The target is an NTPase from Euryarchaeota. Its binding site spans strand, helix and loop residues, mixing aromatic side chains with charged and polar ones.

Target sequence: MIIVITGEKHVGKTTVLKKIIENLGKDIFGVISESFNDGFWVEDLNTKEKRVLASKNKIGFKLRGYYFDPEVIKFVKKALERKGEILVYDEIGYLEMNGFIDVFKYLKKNSIVIVRKDILKDVLKKMDEYKVFTVTKKNRNVIANKILELCNNIF

The starting design is a helical minibinder of 68 residues: SQAEEEERGVSPHQFEFGYDVVQKFLNAMAIAKRAGDDEGYRDLSEDLADYVQNSPAGRRAVRVIAAQ

This is the structural model for those sequences.
């Protein structure tokens, strides 16, 4: 089962995800990310190490206006290959949809993922069994408990 | 040539990564073409060209792939 969290930019999707994983009581692995002005960084949930994955600095290869550091893509792949009960992946976007990180082969485990709203339909086509939760400014303070309750029943 | 000298300086690790990047661009472009996504194909093609122009590992990778 894949739990899919989506919503608008900056609505608090990562904050909701952090609340869920802090209270799961399960062995988790994978990555979370946070945006900044012209890019985003990614954190390995096991080591707590952080790297800038996407930026406007000309390091690595360009994809859709951002440069991606090859060593950081390797860092993400390493985080995906760890042992654990529940895979957490924040955020599935164009890098993953174009196959630069083959996240979908890892989603056979029980998983919690954040997906960009603008590509949600295309991402869901690559998944078999999922449940979607949309984070809004009105529900962001309570939706984590709703998702956590489901996770405790199905994970 | 200068380009050939830069390519000879590419380590095996650098070449493996460049090869992987070029292969992924080509695969994404093929998918876009089959789907009729003309804008996506063009954006990917331009980004691949940028990589090849600015990376000796990318240039060597394209040459090796083209020879297969």
């Amino acid at each position: 089962m894949i739990i899919v969290i989506t919503g608008e930019k900056h609505v608090g999707k990562t904050t909701v995800l952090k609340k869920i994983i802090e209270n799961l009581g399960k062995d988790i692995f994978g990555v979370i990310s946070e945006s900044f002005n012209d890019g985003f960084w990614v954190e390995d949930l096991n080591t707590k190490e952080k790297r800038v994955l996407a930026s406007k600095n000309k390091i690595g290869f360009k994809l859709r206006g951002y440069y991606f550091d090859p060593e950081v893509i390797k860092f993400v792949k390493k985080a995906l290959e760890r042992k654990g009960e529940i895979l957490v992946y924040d955020e599935i976007g164009y890098l993953e949809m174009n196959g630069f990180i083959d996240v979908f082969k890892y989603l056979k485990k029980n998983s919690i993922v954040i997906v960009r709203k603008d590509i949600l339909k295309d991402v869901l086509k690559k998944m078999d069994e999922y449940k979607v939760f949309t984070v809004t400014k009105k529900n962001r303070n309570v939706i984590a408990n709703k998702i956590l309750e489901l996770c405790n029943n199905i994970f | 040539s200068q380009a050939e000298e830069e390519e000879r300086g590419v380590s095996p690790h650098q070449f493996e990564f460049g090869y992987d990047v070029v292969q992924k661009f080509l695969n994404a472009m093929a998918i876009a073409k089959r789907a009729g996504d003309d804008e996506g194909y063009r954006d990917l093609s331009e980004d691949l060209a940028d990589y090849v122009q600015n990376s000796p590992a990318g240039r060597r990778a394209v040459r090796v792939i083209a020879a297969q």

On the target, strands supply Phe61, Lys62, Leu63 and Tyr67, helices supply Pro70, Glu71, Lys74 and Asn98, and loops supply Gly60, Arg64, Gly99 and Phe100. All structures and effects on binding described here are computed predictions, not laboratory measurements.

## Design 1: positions 17 and 21

What happens if we change phenylalanine 17 to methionine and valine 21 to lysine, both in the binder's second helix?

Prediction: Predicted affinity is far lower than for the start, which remains the running best. Phe17 rests on target Pro70 and Val21 on target Phe61, but the variant cannot be placed reliably. Burying a charge is a plausible cost, though neither substitution is tested alone.

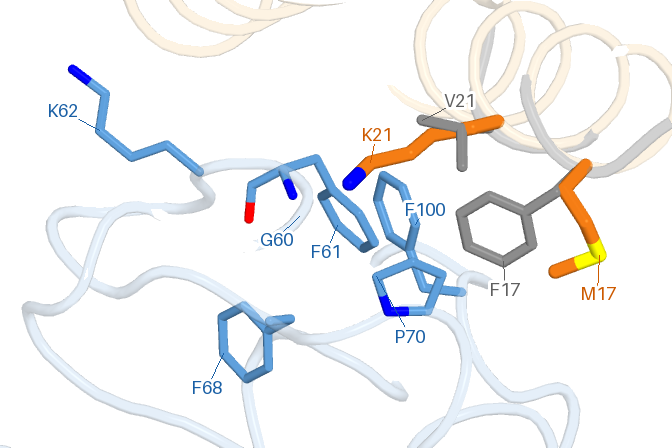
Phenylalanine 17 to methionine and valine 21 to lysine, overlaid on the earlier pose, with old side chains gray, new ones orange and target residues, including Phe61 and Pro70, blue. Dashes in these pictures mark polar contacts in a single prediction; the text counts only contacts that most of the models share.

## Design 2: position 25

How does phenylalanine 25 to serine, further along that helix, fare?

Prediction: It is expected to reduce affinity. Phe25 lies against target Phe61 and Phe100, and a small hydroxyl side chain probably cannot replace that aromatic packing. The variant's binding mode is uncertain.

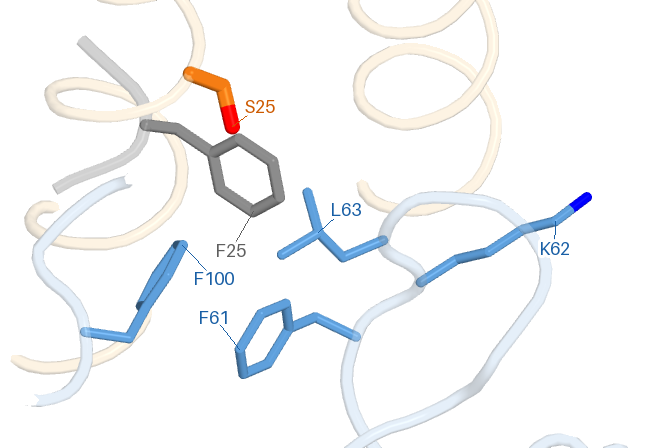
Phenylalanine 25 to serine, near target Phe61 and Phe100.

## Design 3: position 40

What about glycine 40 to asparagine, in the binder's third helix?

Prediction: The substitution is predicted to be beneficial and joins the running best. Gly40 makes no lasting contact, whereas Asn40 hydrogen-bonds to target Asn98. The amide seems to reach a polar partner that glycine, lacking a side chain, cannot.

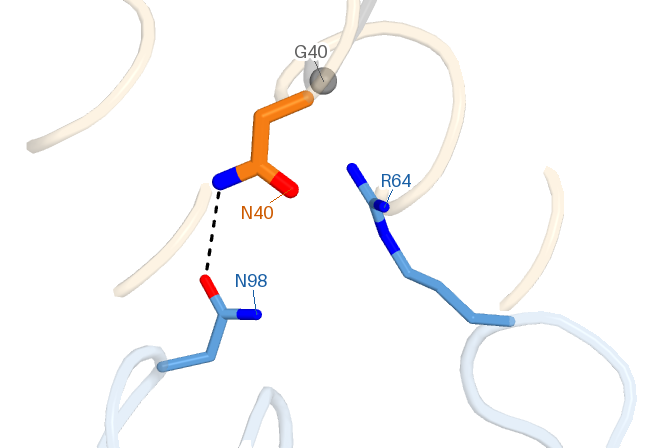
Glycine 40 to asparagine, near target Arg64 and Asn98.

## Design 4: position 25

What do you expect from phenylalanine 25 to methionine?

Prediction: This design scores far below the running best. No reliable arrangement replaces the packing on target Phe61 and Phe100. Methionine is hydrophobic but flexible, which suggests that the ring's flat, rigid shape matters too.

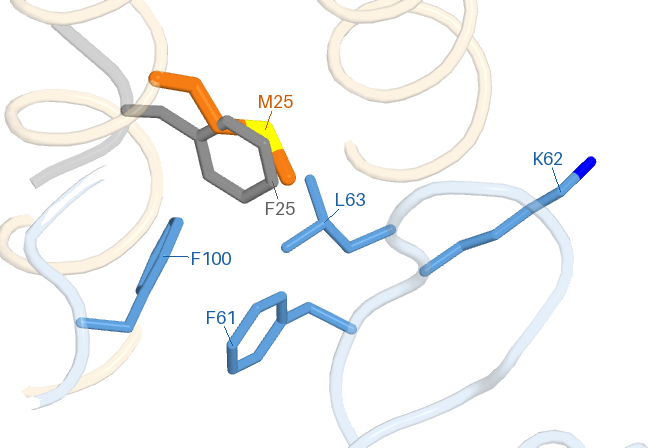
Phenylalanine 25 to methionine, beside target Phe61 and Phe100.

## Design 5: position 24

Does lysine 24 to arginine, in the second helix, help or hurt?

Prediction: It is expected to hurt greatly. Lys24 touches target Phe100 and sits near the like charge of target Lys77. Arg24 keeps the Phe100 packing and adds a hydrogen bond to that residue's backbone, so the contacts do not explain the drop.

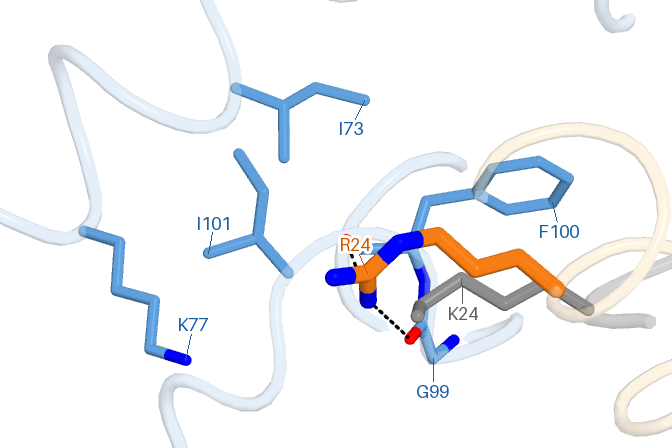
Lysine 24 to arginine, near target Lys77 and Phe100.

## Design 6: positions 25 and 40

What follows from pairing phenylalanine 25 to glutamine with asparagine 40 to histidine?

Prediction: Predicted affinity is much lower, and the binder's placement is uncertain. Both the ring against target Phe61 and Phe100 and the amide bonded to target Asn98 are replaced. Earlier designs make position 25 a suspect without clearing His40.

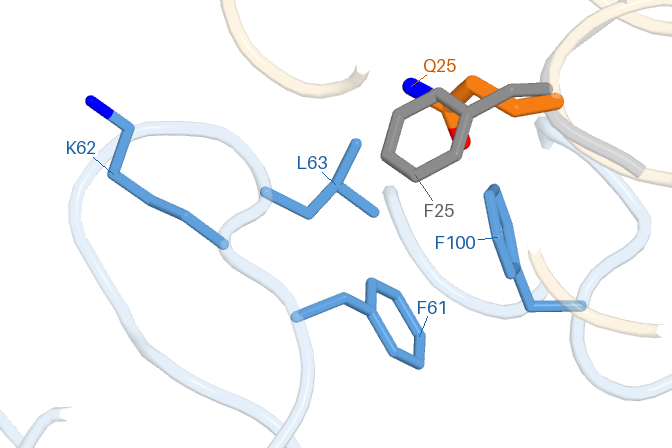
Phenylalanine 25 to glutamine, overlaid on the earlier pose near target Phe61 and Phe100.

## Design 7: position 17

Where does phenylalanine 17 to leucine rank?

Prediction: It scores above the running best and is carried forward alongside Asn40. Leu17 meets the same target residues as Phe17: Pro70, Glu71 and Lys74. The smaller, branched side chain may fit this helix more comfortably, but the contacts alone give no reason.

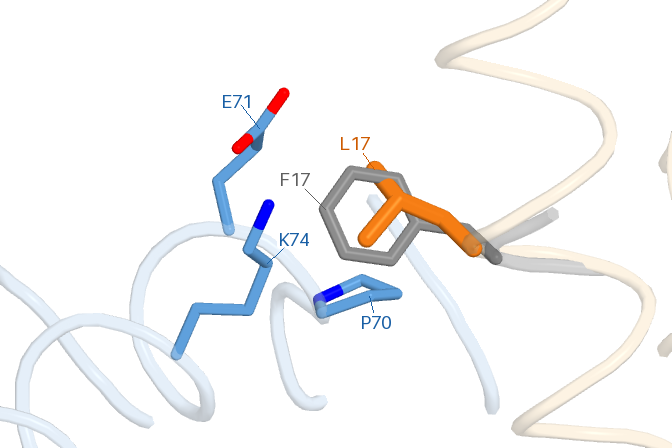
Phenylalanine 17 to leucine, with target Pro70, Glu71 and Lys74.

## Design 8: position 47

What does aspartate 47 to leucine do in the third helix?

Prediction: It is predicted to be strongly deleterious. Asp47 lies against target Lys62, forms a salt bridge with it and hydrogen-bonds to the backbone of target Arg64. Leucine's side chain can make neither polar interaction, which may be why no dependable complex emerges.

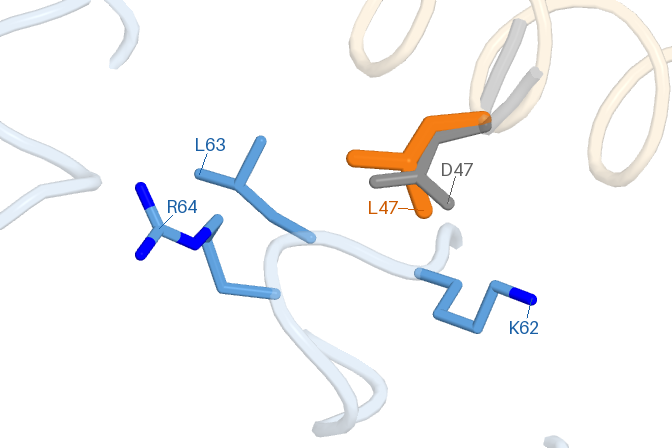
Aspartate 47 to leucine, overlaid on the earlier pose near target Lys62 and Arg64.

## Design 9: positions 21 and 43

How about valine 21 to leucine with aspartate 43 to serine, one on each contacting helix?

Prediction: The pair is expected to reduce affinity. Leu21 keeps target Phe61 but trades Pro70 for Phe100, while position 43 only grazes target Arg64 either way. Binder Tyr51 also leaves target Gly60, so the packing may shift unfavorably.

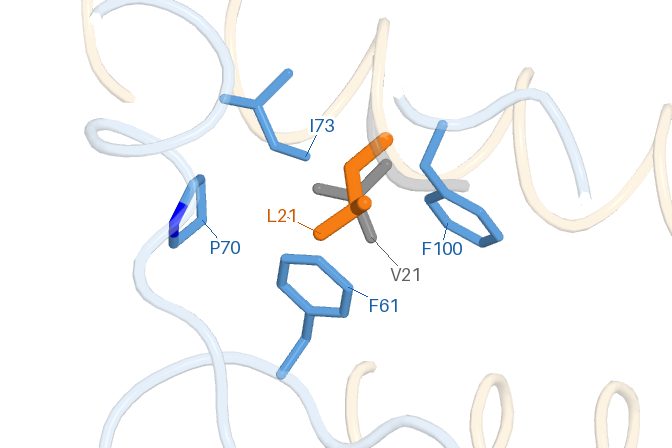
Valine 21 to leucine, among target Phe61, Pro70 and Phe100.

## Design 10: positions 13 and 44

What if we change histidine 13 to threonine in the second helix and leucine 44 to tyrosine in the third?

Prediction: The design scores far below the running best, with no trustworthy binding mode. His13 hydrogen-bonds to target Glu71, and Leu44 rests on target Asn98. Threonine may be too short or tyrosine too bulky, and we cannot separate the two.

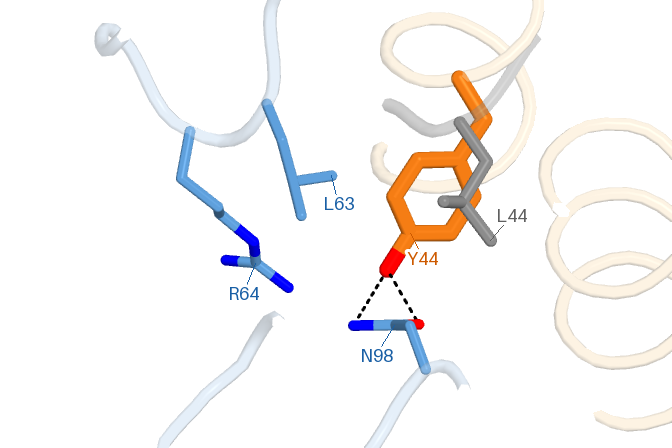
Leucine 44 to tyrosine, near target Leu63, Arg64 and Asn98.

## Design 11: position 13

And histidine 13 to glutamate, by itself?

Prediction: It is predicted to be neutral, and His13 stays. The hydrogen bond and packing with target Glu71 disappear, and Glu13 finds no regular partner. That contact apparently contributes little, which points suspicion at Tyr44 in the previous design.

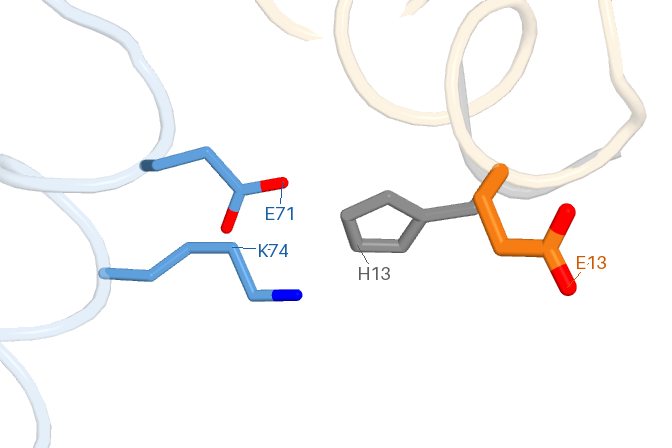
Histidine 13 to glutamate, near target Glu71 and Lys74.

## Design 12: positions 24 and 28

How does the second helix take lysine 24 to leucine with alanine 28 to leucine?

Prediction: Predicted affinity is far lower. Leu24 keeps target Phe100 and exchanges Gly99 for Phe61, while Leu28 adds target Leu63 to the Asn98 contact. Despite further gains elsewhere, binder Leu17, Phe25 and Asn40 lose target Lys74, Phe100 and Asn98, respectively. The new packing may displace more useful interactions.

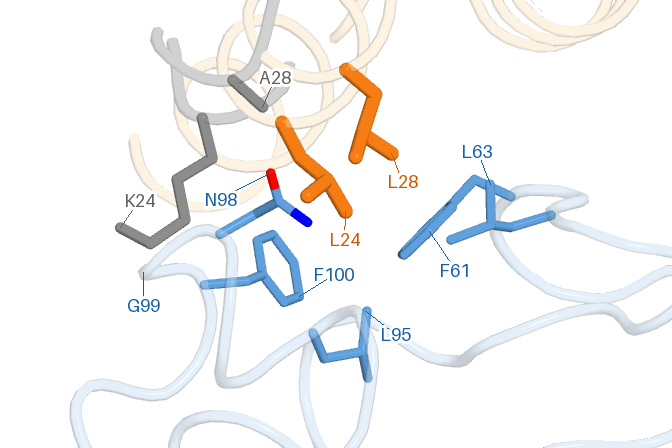
Lysine 24 to leucine and alanine 28 to leucine, near target Phe61, Leu63, Asn98 and Phe100.

## Design 13: positions 17 and 24

What comes of leucine 17 to phenylalanine together with lysine 24 to leucine?

Prediction: They are expected to hurt badly, and the modelled placement is unreliable. Leu17's fit on the target helix at Pro70 and Lys24's on target Gly99 and Phe100 are both at stake. Phe17 already ranks below leucine, and Leu24 probably adds to the cost.

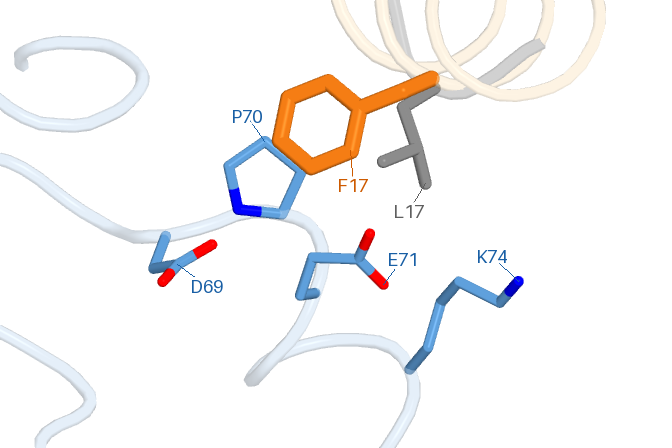
Leucine 17 to phenylalanine, overlaid on the earlier pose near target Pro70, Glu71 and Lys74.

## Design 14: positions 47 and 51

How do aspartate 47 to valine and tyrosine 51 to threonine affect the third helix?

Prediction: They are predicted to be strongly deleterious, leaving no well-defined complex. Valine cannot reproduce Asp47's bonds to target Lys62 and Arg64, and threonine lacks the ring that covers target Gly60 and Phe61. Both are also beta-branched, which may weaken the helix.

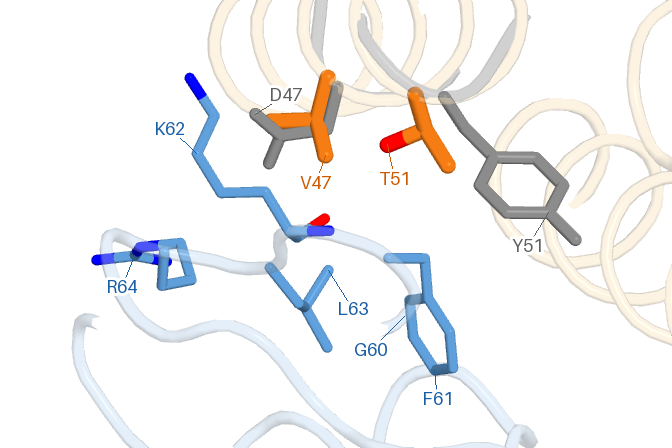
Aspartate 47 to valine and tyrosine 51 to threonine, overlaid on the earlier pose along target Gly60 to Arg64.

## Design 15: positions 24 and 28

What would you guess for lysine 24 to glutamate with alanine 28 to arginine?

Prediction: The pair is expected to reduce affinity sharply. Glu24 still touches target Gly99 and Phe100, and Arg28 adds hydrogen bonds to the backbone of target Met97 and Asn98. However, binder Asn40 and Asp47 lose their hydrogen bonds to target Asn98 and Arg64, and Leu17 leaves target Lys74. Those losses may outweigh the gains.

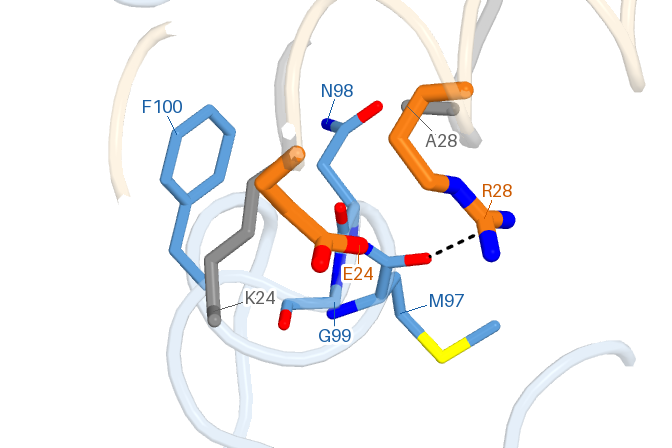
Lysine 24 to glutamate and alanine 28 to arginine, along target Met97 to Phe100.

## Design 16: positions 47 and 51

Where do aspartate 47 to glutamate and tyrosine 51 to phenylalanine leave us?

Prediction: The design scores about level with the running best, which stays unchanged. Glu47 lacks the salt bridge but contacts target Lys62 and Leu63 and keeps the Arg64 backbone bond. Phe51 still covers target Gly60 and Phe61, and binder Asp50 gains a hydrogen bond to target Tyr67. Retaining an acid and a ring appears sufficient.

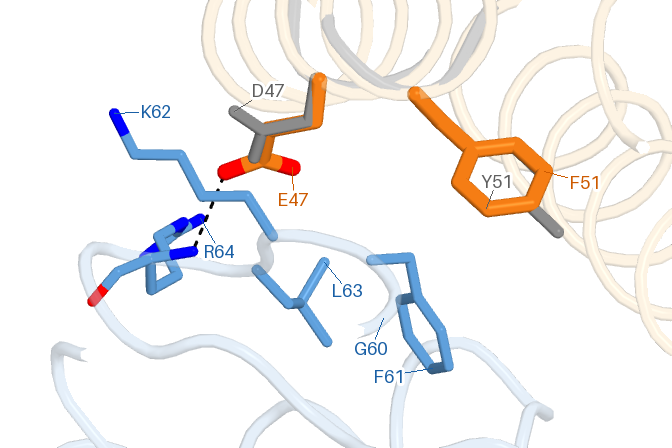
Aspartate 47 to glutamate and tyrosine 51 to phenylalanine, along target Gly60 to Arg64.

## Design 17: positions 31 and 43

What about isoleucine 31 to arginine in the second helix, with aspartate 43 to tyrosine in the third?

Prediction: The pair is expected to enhance affinity, and both enter the running best. Ile31 has no stable partner, whereas Arg31 reaches the backbone of target Asn98 with a hydrogen bond. Tyr43 lies against target Arg64, which Asp43 only brushes, and aromatic rings generally suit arginine's flat end. Either substitution, or both, could be responsible.

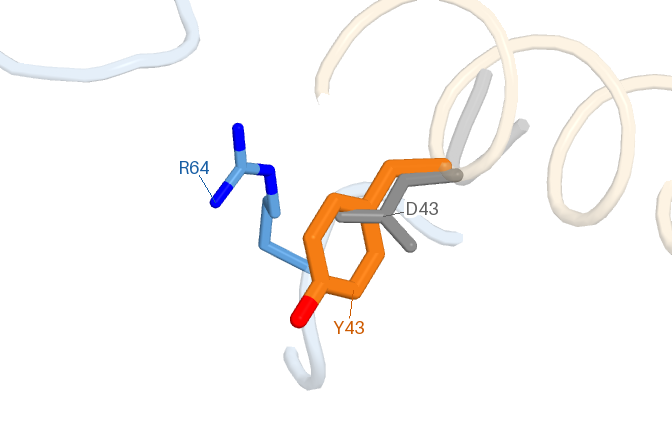
Aspartate 43 to tyrosine, beside target Arg64.

## Design 18: positions 25 and 50

How does phenylalanine 25 to isoleucine fare with aspartate 50 to tyrosine?

Prediction: Predicted affinity is much lower. Ile25 keeps target Phe100 but loses Phe61. In the third helix, Tyr50 keeps target Lys62 and adds packing and a hydrogen bond with Tyr67, yet binder Leu44 and Tyr51 lose target Asn98 and Gly60. Removing the Phe25 ring is again a likely cause, though not isolated here.

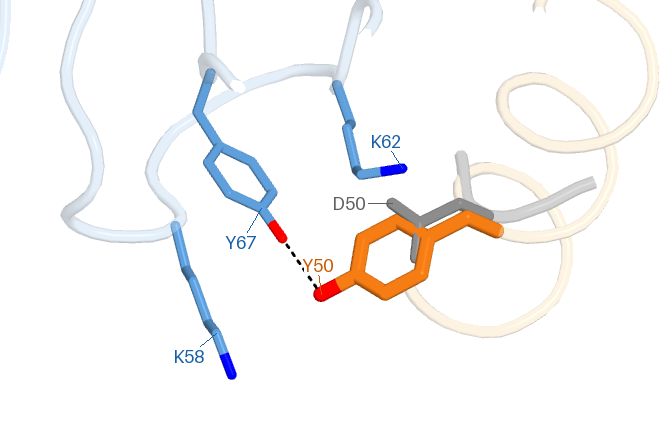
Aspartate 50 to tyrosine, near target Lys62 and Tyr67.

## Design 19: positions 40 and 44

What results from asparagine 40 to aspartate with leucine 44 to serine?

Prediction: This design scores far below the running best. Asp40 swaps hydrogen bonds to target Arg64 and Asn98 for a salt bridge with Arg64, and Ser44 gives up leucine's packing on Asn98. Binder Lys24 gains target Gly99, but Val21 and Ala28 leave target Pro70 and Asn98, and Asp47 loses its salt bridge to target Lys62. The new charge pair apparently cannot compensate.

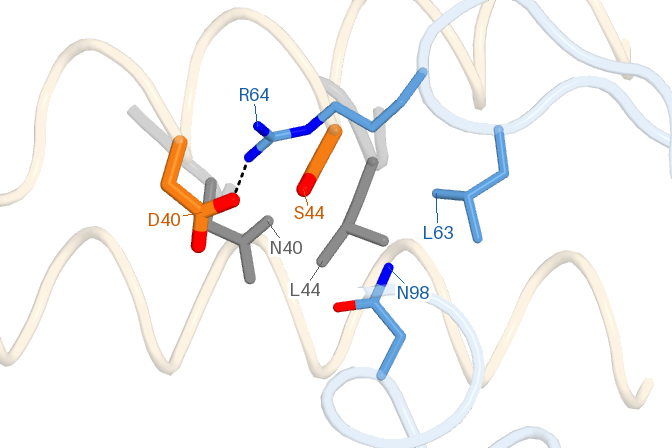
Asparagine 40 to aspartate and leucine 44 to serine, near target Arg64 and Asn98.

## What the predictions favor

Design 17 ranks highest, scoring far above the start with a confidently modelled interface. It carries Leu17, Arg31, Asn40 and Tyr43.

Final sequence: SQAEEEERGVSPHQFELGYDVVQKFLNAMARAKRAGDDENYRYLSEDLADYVQNSPAGRRAVRVIAAQ

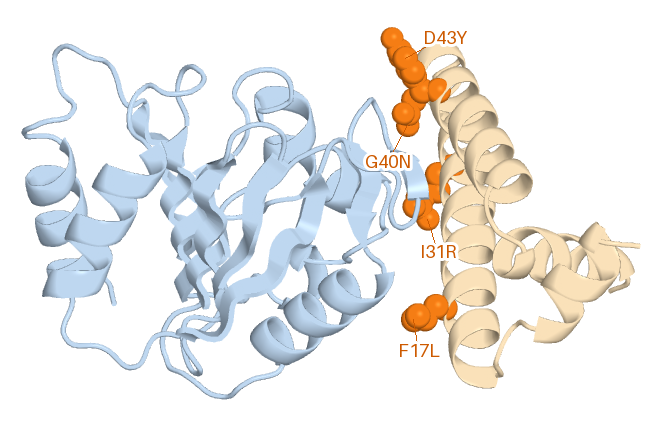
The final complex, with the target pale blue, the binder pale orange and side chains that differ from the start as orange spheres.

The predictions favor a closely fitted hydrophobic center. Binder Phe25 spans target Phe61 and Phe100, and every design replacing it scores lower. Around it belong a compact Val21, a leucine at 17 against target Pro70, and an aromatic ring at 51 over target Gly60 and Phe61.

At the polar edge, they favor an acid at 47, facing target Lys62 and the Arg64 backbone. Target Asn98 and Arg64 are best served by hydrogen bonds from Asn40, packing from Leu44, and the Arg31 and Tyr43 pair. Position 13 appears more tolerant.

They disfavor hydrophobic replacements at 47 and any tested replacement of Lys24, even arginine. Designs that enlarge Val21 or Ala28, or replace Leu44, also score lower, although always with another substitution present. Added contacts are expected to help mainly when the existing ones survive.